# A nanobody interface with a DUF2316 family protein

## The starting design

The target is a DUF2316 family protein from *Gleimia hominis*, possibly a single domain of it, and the binder is a 126-residue nanobody.

Target sequence: MSINAKQCDATAHELQNLCNKLTVSPAWIATKLGYANEQYLHEVLAIAPSVNPAEVWRVRDFLCAVAAKEGVRVPAFSVLKSSMRSTAKMWFGNWEVPAVD

Starting nanobody: EVQLVESGGGLVQPGGSLRLSCAASGRTSSLFGMAWFRQAPGQEREFVAGIAWFFSYKLYADSVRGRFTNSRDNSKNTLYLQMNSLRAEDTAVYYCAAVGEDSDSTELTEDAFKYWGQGTLVTVSS

Co-folded model of the target and the binder:
């Protein structure tokens, strides 16, 4: 629904800000997620139209797992709330978050 | 509370087209998405098509992919189903459904959806 361009912008900023607070590099993140390059990671963080919503959720959950290991505070996501995860998996398909080594 | 009202059902010949509408009202800001289900006599309600709200992500059952198109009016909480190339097996009561937070279901089935309309009958007959 395009009535939420503000929500899309806010969510992309929330994801990017979390990514920026972590000590791990974007290259490392992309590798752990199995992405071919950092460019695809940036497209997912920006919620590009071509990206499957399951990947947006997958990146969100992975960044949260890394944040927990680093002791970094996770933001209160305005759209990608934990209470929506089960419904998201129903609509977009299940996703698996790689282990944080 | 969310209220859903379907319209647009009727009698149509095989190969014909119909457009269904579903108007949503009430506390619609908490919805994750909306969907169309259908129920033929003696069958369970089955998922037909849906749209996830934030991502505008569209889903279709295999039996209707390529023939049906769901869409919504961005200025209203209205979901549409454009049904083309209709077949006798598309005859059913079509229901609009909606879901919010905390669904326990892992599948797009009847029990996953919290809000339902009253249904609109589509009959495909020569």

Numbering runs sequentially along each chain, without an antibody scheme. All structures and binding changes are computational predictions, not measurements.

The nanobody sits against a largely helical surface. Its Phe32 in CDR1, Ala52 and Leu59 in CDR2, and Val99, Leu108 and Phe113 in CDR3 surround target Trp91. Binder Phe54, Phe55 and Tyr57 cover a neighbouring patch that includes target Ile47, Pro53, Val79, Leu80 and Phe92, while the CDR3 backbone hydrogen-bonds to target Ser83 and Thr87. Each trial makes changes to the nanobody and is compared with the parent sequence, the best design up to that point.

## Around target Trp91

In trial 1, Gly50Ser/Leu59Tyr/Thr106Ala ranks far lower than the parent sequence, and no reliable complex is predicted. Binder Leu59 originally lies against target Trp91, with Gly50 just reaching that ring and Thr106 grazing target Met90. Larger, more polar side chains may crowd the tryptophan, though no single change can be blamed.

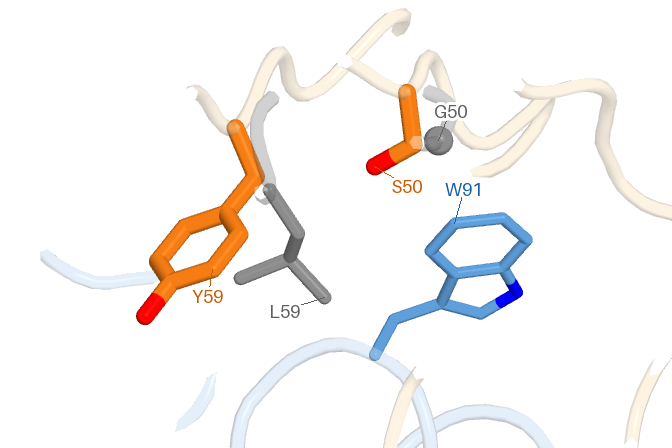
Leu59Tyr and Gly50Ser near target Trp91, with old side chains gray, new ones orange and target residues blue. In every panel, a dashed line is a polar contact in that particular model; the discussion ignores those that don't recur across predictions.

Trial 2, Gly33Lys/Leu59Asn, has a strongly negative predicted effect, again without a dependable binding pose. A long, charged lysine replaces a glycine at the edge of target Trp91, and an amide replaces the leucine against it. Both plausibly suit an aromatic neighbour's snug, nonpolar surroundings poorly.

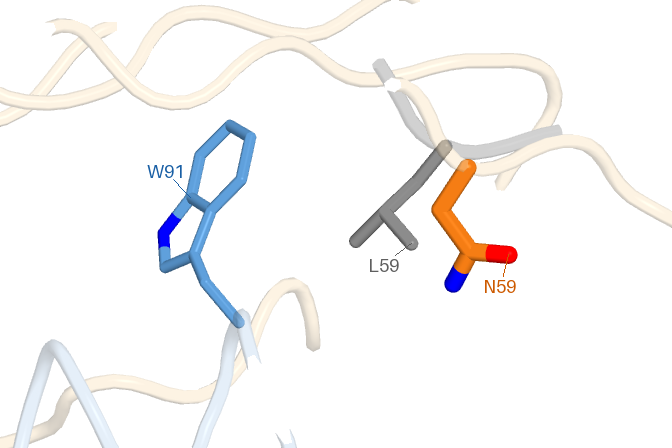
Leu59Asn beside target Trp91, with the variant laid onto the earlier design's pose.

Ile51Ala/Ala52Ile, in trial 3, is expected to reduce affinity. Position 51 stays marginal to target Trp91, and Ile52 meets target Trp91 and Phe92 as alanine does. However, binder Phe54 loses target Cys8 and binder Phe55 loses target Val56, suggesting that the pair of changes shifts the CDR2 tip.

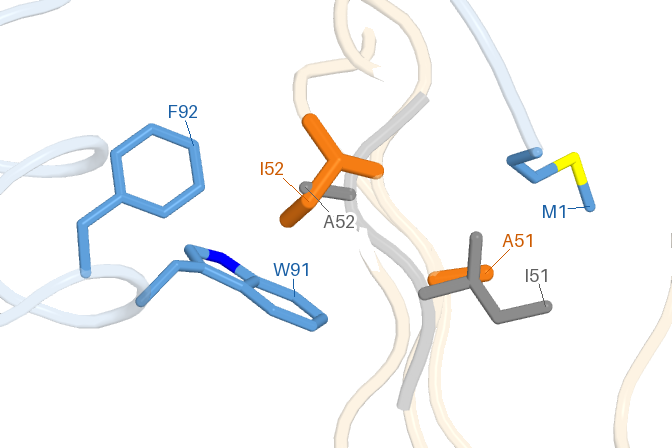
Ala52Ile and Ile51Ala with target Met1, Trp91 and Phe92.

For trial 4, Ile51Gly/Ser103Leu/Phe113Trp, the predicted effect is strongly negative and the binder's placement is uncertain. In the parent sequence, Ser103 rests on target Thr87 and Phe113 on target Trp91. A bulkier ring may not fit there, or glycine at 51 may weaken the support for CDR2.

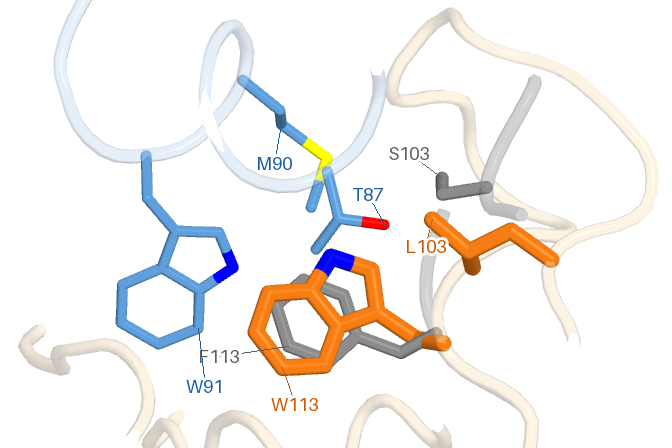
Ser103Leu and Phe113Trp near target Thr87, Met90 and Trp91, with the variant laid onto the earlier design's pose.

## The CDR2 tip and the flanking loops

Trial 5, Trp53Phe/Ser56Glu, ranks higher and becomes the parent sequence. Neither original residue has a steady target contact. Now Phe53 brushes target Asn4, Glu56 accepts a hydrogen bond from it, and binder Phe54 gains target Thr11. The benefit may come from this fuller engagement of the target's N-terminal helix.

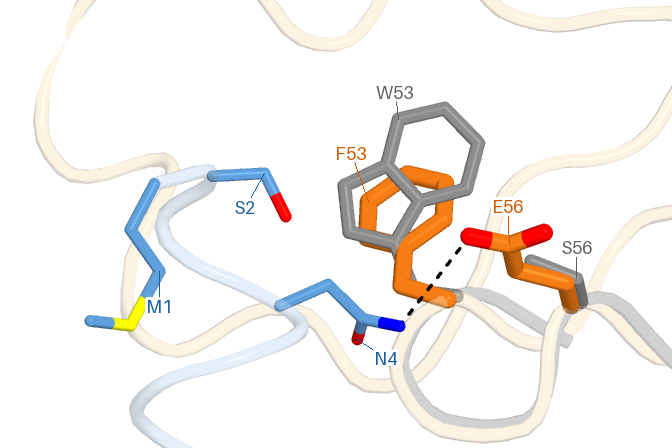
Ser56Glu and Trp53Phe near target Met1, Ser2 and Asn4.

With Phe55Pro/Ser105Leu, trial 6 is expected to reduce affinity. Binder Phe55 spans target Ile47, Pro53, Val56, Trp57, Leu80 and Phe92, whereas proline keeps only Pro53 and Phe92. Leu105 merely grazes target Met90, and binder Ser103 loses its packing against target Thr87. Although binder Phe54 picks up target Leu80, the poorly filled hydrophobic pocket is the likely cost.

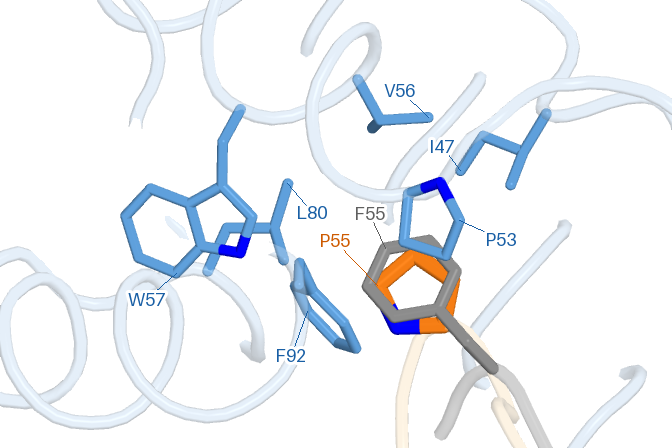
Phe55Pro among target Ile47, Pro53, Val56, Trp57, Leu80 and Phe92.

Ser30Tyr/Phe113Gln ranks far lower in trial 7. Tyr30 gives up the serine's faint contact with target Met84, and Gln113 loses the phenylalanine's packing against target Met90 and Trp91. The bond from binder Glu56 to target Asn4 also disappears. A flexible amide is probably a poor substitute for a ring against these nonpolar side chains.

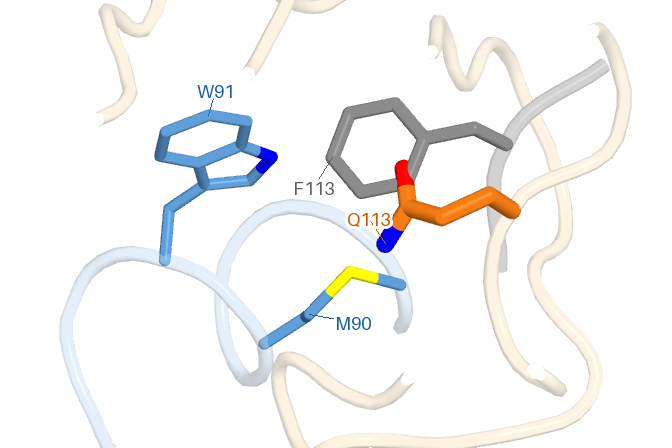
Phe113Gln beside target Met90 and Trp91.

The predicted effect of trial 8, Phe54Ser/Asp102Gly, is positive, and both changes are carried forward. Serine surrenders the ring's packing against target Gln7, Cys8, Thr11, Ile47 and Val79. Binder Phe55 leaves target Val56 and Phe92, and Glu56 loses its bond to target Asn4, but the backbones of binder Phe53 and Phe55 now bond to target Gln7. Position 102 trades a backbone bond with target Ser83 for one with Thr87. The new bonds or glycine's flexibility may outweigh the lost packing.

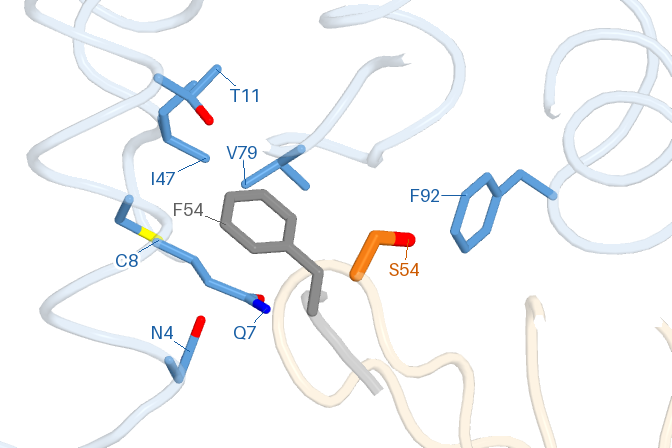
Phe54Ser with target Asn4, Gln7, Cys8, Thr11, Ile47, Val79 and Phe92.

Trial 9, Ser54Phe/Asp104Glu, ranks lower. The ring regains its patch, binder Phe55 recovers target Val56 and Phe92, and Gly102 bonds to the backbone of target Ser83, while the CDR2 bonds to target Gln7 vanish. Position 104 has no steady contact as either acid. This exchange of contacts does not clearly explain the decline.

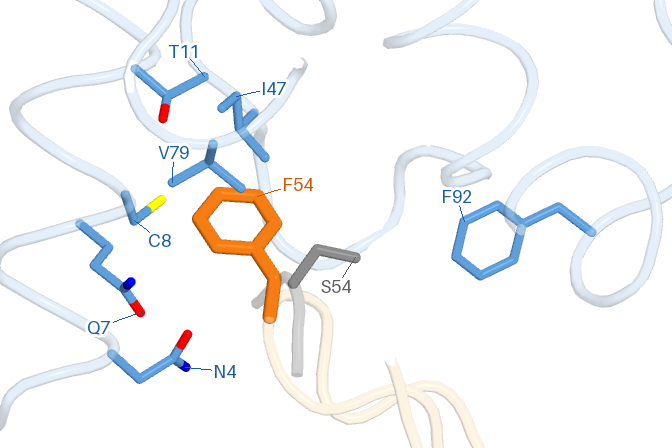
Ser54Phe with target Gln7, Cys8, Thr11, Ile47 and Val79.

In trial 10, Gly100Pro/Ser103Leu/Phe113Leu is expected to reduce affinity sharply. Proline, which has no backbone NH, loses the glycine's hydrogen bond to target Thr87. Leu103 keeps its backbone bonds to target Ser86 and Thr87 and adds packing against Met90. Leu113, however, no longer holds target Trp91, and binder Val99 loses target Thr87 and Met90. Together these losses suggest a less well seated CDR3.

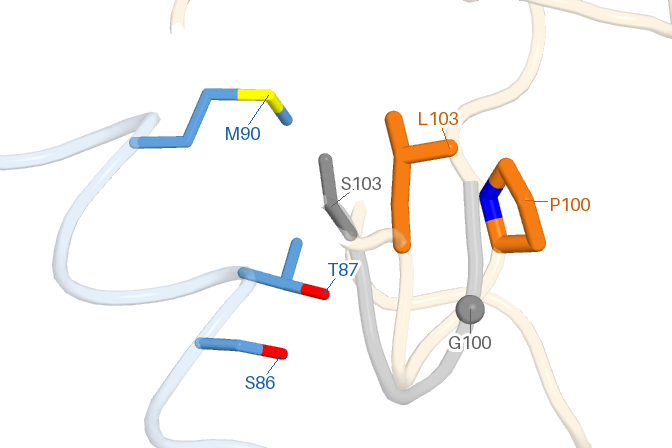
Ser103Leu and Gly100Pro along target Ser86, Thr87 and Met90.

Gly50Ala/Ser54Phe, in trial 11, has a strongly negative predicted effect. Ala50 presses on target Trp91, which glycine only skims. Phe54 covers target Gln7, Cys8, Thr11 and Val79, and the CDR2 backbone bonds to Gln7 are lost. Read alongside trial 1, this suggests that even a small side chain at 50 crowds the tryptophan, although neither trial isolates it.

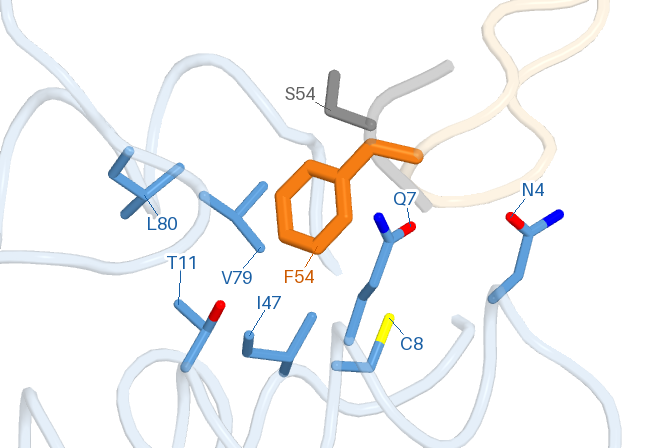
Ser54Phe with target Gln7, Cys8, Thr11, Val79 and Leu80.

Trial 12, Ala52Glu/Ser54Phe/Ser105Tyr, is expected to enhance affinity and supplies the new parent sequence. Glu52 retains the alanine's contacts with target Trp91 and Phe92, presumably through its nonpolar stem, while Tyr105 touches target Met90 more lightly than serine does. Phe54 refills its patch and bonds to target Asn4 through its backbone. As in trial 9, binder Phe55 and Gly102 regain contacts at the expense of the bonds to target Gln7. The differing outcomes of restoring Phe54 suggest that its companion changes matter.

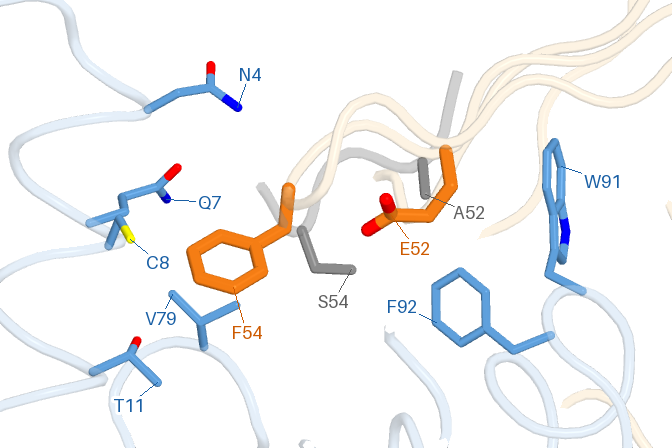
Ser54Phe and Ala52Glu with target Asn4, Gln7, Cys8, Thr11, Val79, Trp91 and Phe92.

## CDR3 along the target's Ser83–Phe92 helix

Val99Pro/Glu110Ala/Asp111Glu leaves the ranking essentially unchanged in trial 13, so the parent sequence stays. Pro99 keeps target Trp91 but loses Thr87, and positions 110 and 111 have no steady contact before or after. Binder Gly100 and Glu101 lose their hydrogen bonds to target Thr87 and Ser83, so these bonds appear dispensable in this setting.

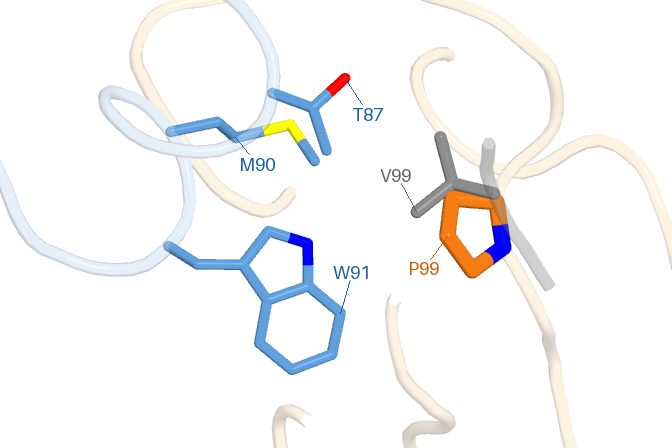
Val99Pro near target Thr87, Met90 and Trp91.

For Glu101Ala/Asp104Glu, trial 14, the predicted effect is negative. Ala101 still meets target Met84 but loses the glutamate's packing and hydrogen bond with target Ser83, while Glu104 just reaches target Ser86. The shorter side chain may contribute, but trial 13 tolerates losing the same contacts, and Asp104Glu also accompanies the decline in trial 9.

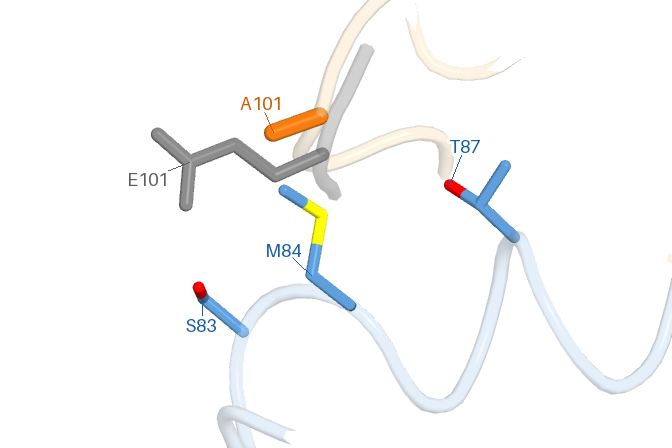
Glu101Ala beside target Ser83, Met84 and Thr87.

Trial 15, Ile51Val/Glu101Gln/Glu107Phe, ranks far lower. Gln101 preserves the bond to target Ser83 and the contact with Met84, though it no longer packs against Ser83. Positions 51 and 107 remain marginal to target Trp91 and Met90, respectively. The larger loss is at binder Phe32, which parts from target Thr87, Ala88 and Trp91, pointing to an indirect disturbance of the interface's centre.

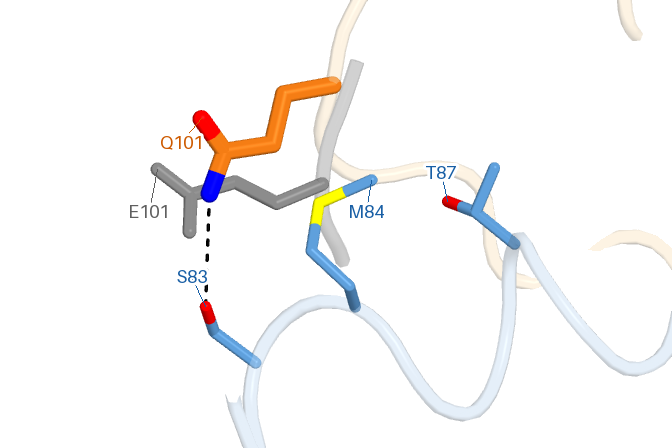
Glu101Gln beside target Ser83, Met84 and Thr87.

In trial 16, Phe54Asp/Glu101Asp/Leu108His is expected to reduce affinity greatly, and no credible pose emerges. Asp54 brings charge to the largely nonpolar patch that the ring covers, Asp101 shortens the reach toward target Ser83, and His108 replaces a leucine lying against target Met90 and Trp91. Any of these could contribute.

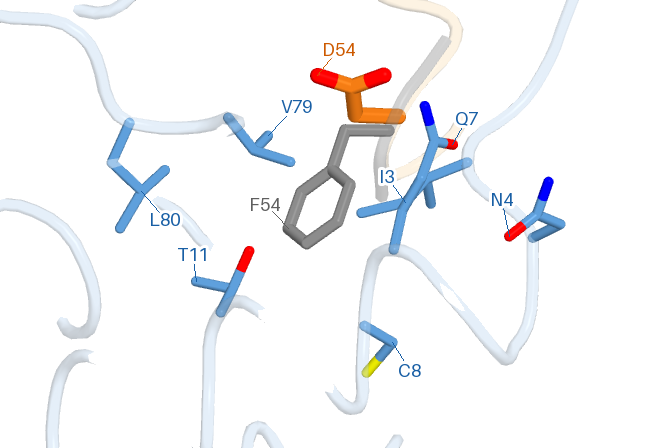
Phe54Asp with target Asn4, Gln7, Cys8, Thr11, Val79 and Leu80.

## The resulting complex

The best design is that of trial 12, which ranks far higher than the start and has a confidently predicted interface. It carries Ala52Glu/Trp53Phe/Ser56Glu/Asp102Gly/Ser105Tyr, with position 54 back to phenylalanine.

Final nanobody: EVQLVESGGGLVQPGGSLRLSCAASGRTSSLFGMAWFRQAPGQEREFVAGIEFFFEYKLYADSVRGRFTNSRDNSKNTLYLQMNSLRAEDTAVYYCAAVGEGSDYTELTEDAFKYWGQGTLVTVSS

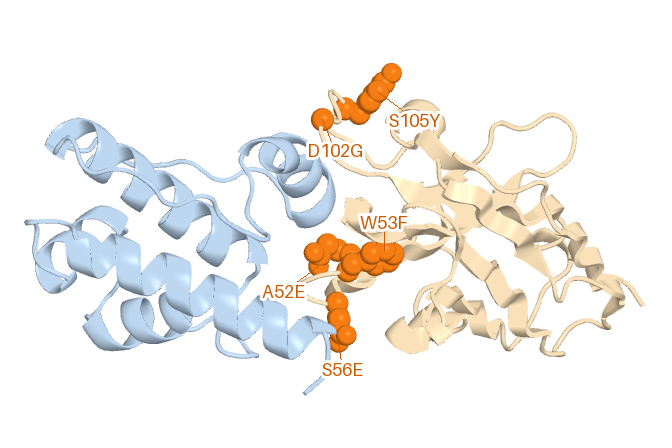
The whole final complex, with the target pale blue, the binder pale orange and side chains that differ from the start as orange spheres.

## What the target asks of a binder

The predictions favor a close, mostly nonpolar enclosure of target Trp91 and its neighbours Met90 and Phe92. Binder Phe32, Leu59, Leu108 and Phe113 supply much of it, with glycines at 33 and 50 apparently leaving room. They also favor a large hydrophobic side chain at binder 55, filling the pocket of target Ile47, Pro53, Val56 and Leu80, with Tyr57 alongside.

Binder position 54 is more adaptable. Depending on the other changes, it accepts phenylalanine against target Cys8, Thr11 and Val79, or serine with the neighbouring backbone bonded to target Gln7. Along target Ser83, Ser86 and Thr87, the favored CDR3 offers backbone hydrogen bonds from small residues at 100, 102 and 103, with glutamate at 101.

The predictions argue against added bulk at binder 33 and 50, polar replacements at 59 or 108, proline at 55 or 100, and replacing Ile51 or Phe113. Because every trial combines changes, these preferences remain inferences, best supported where a pattern recurs.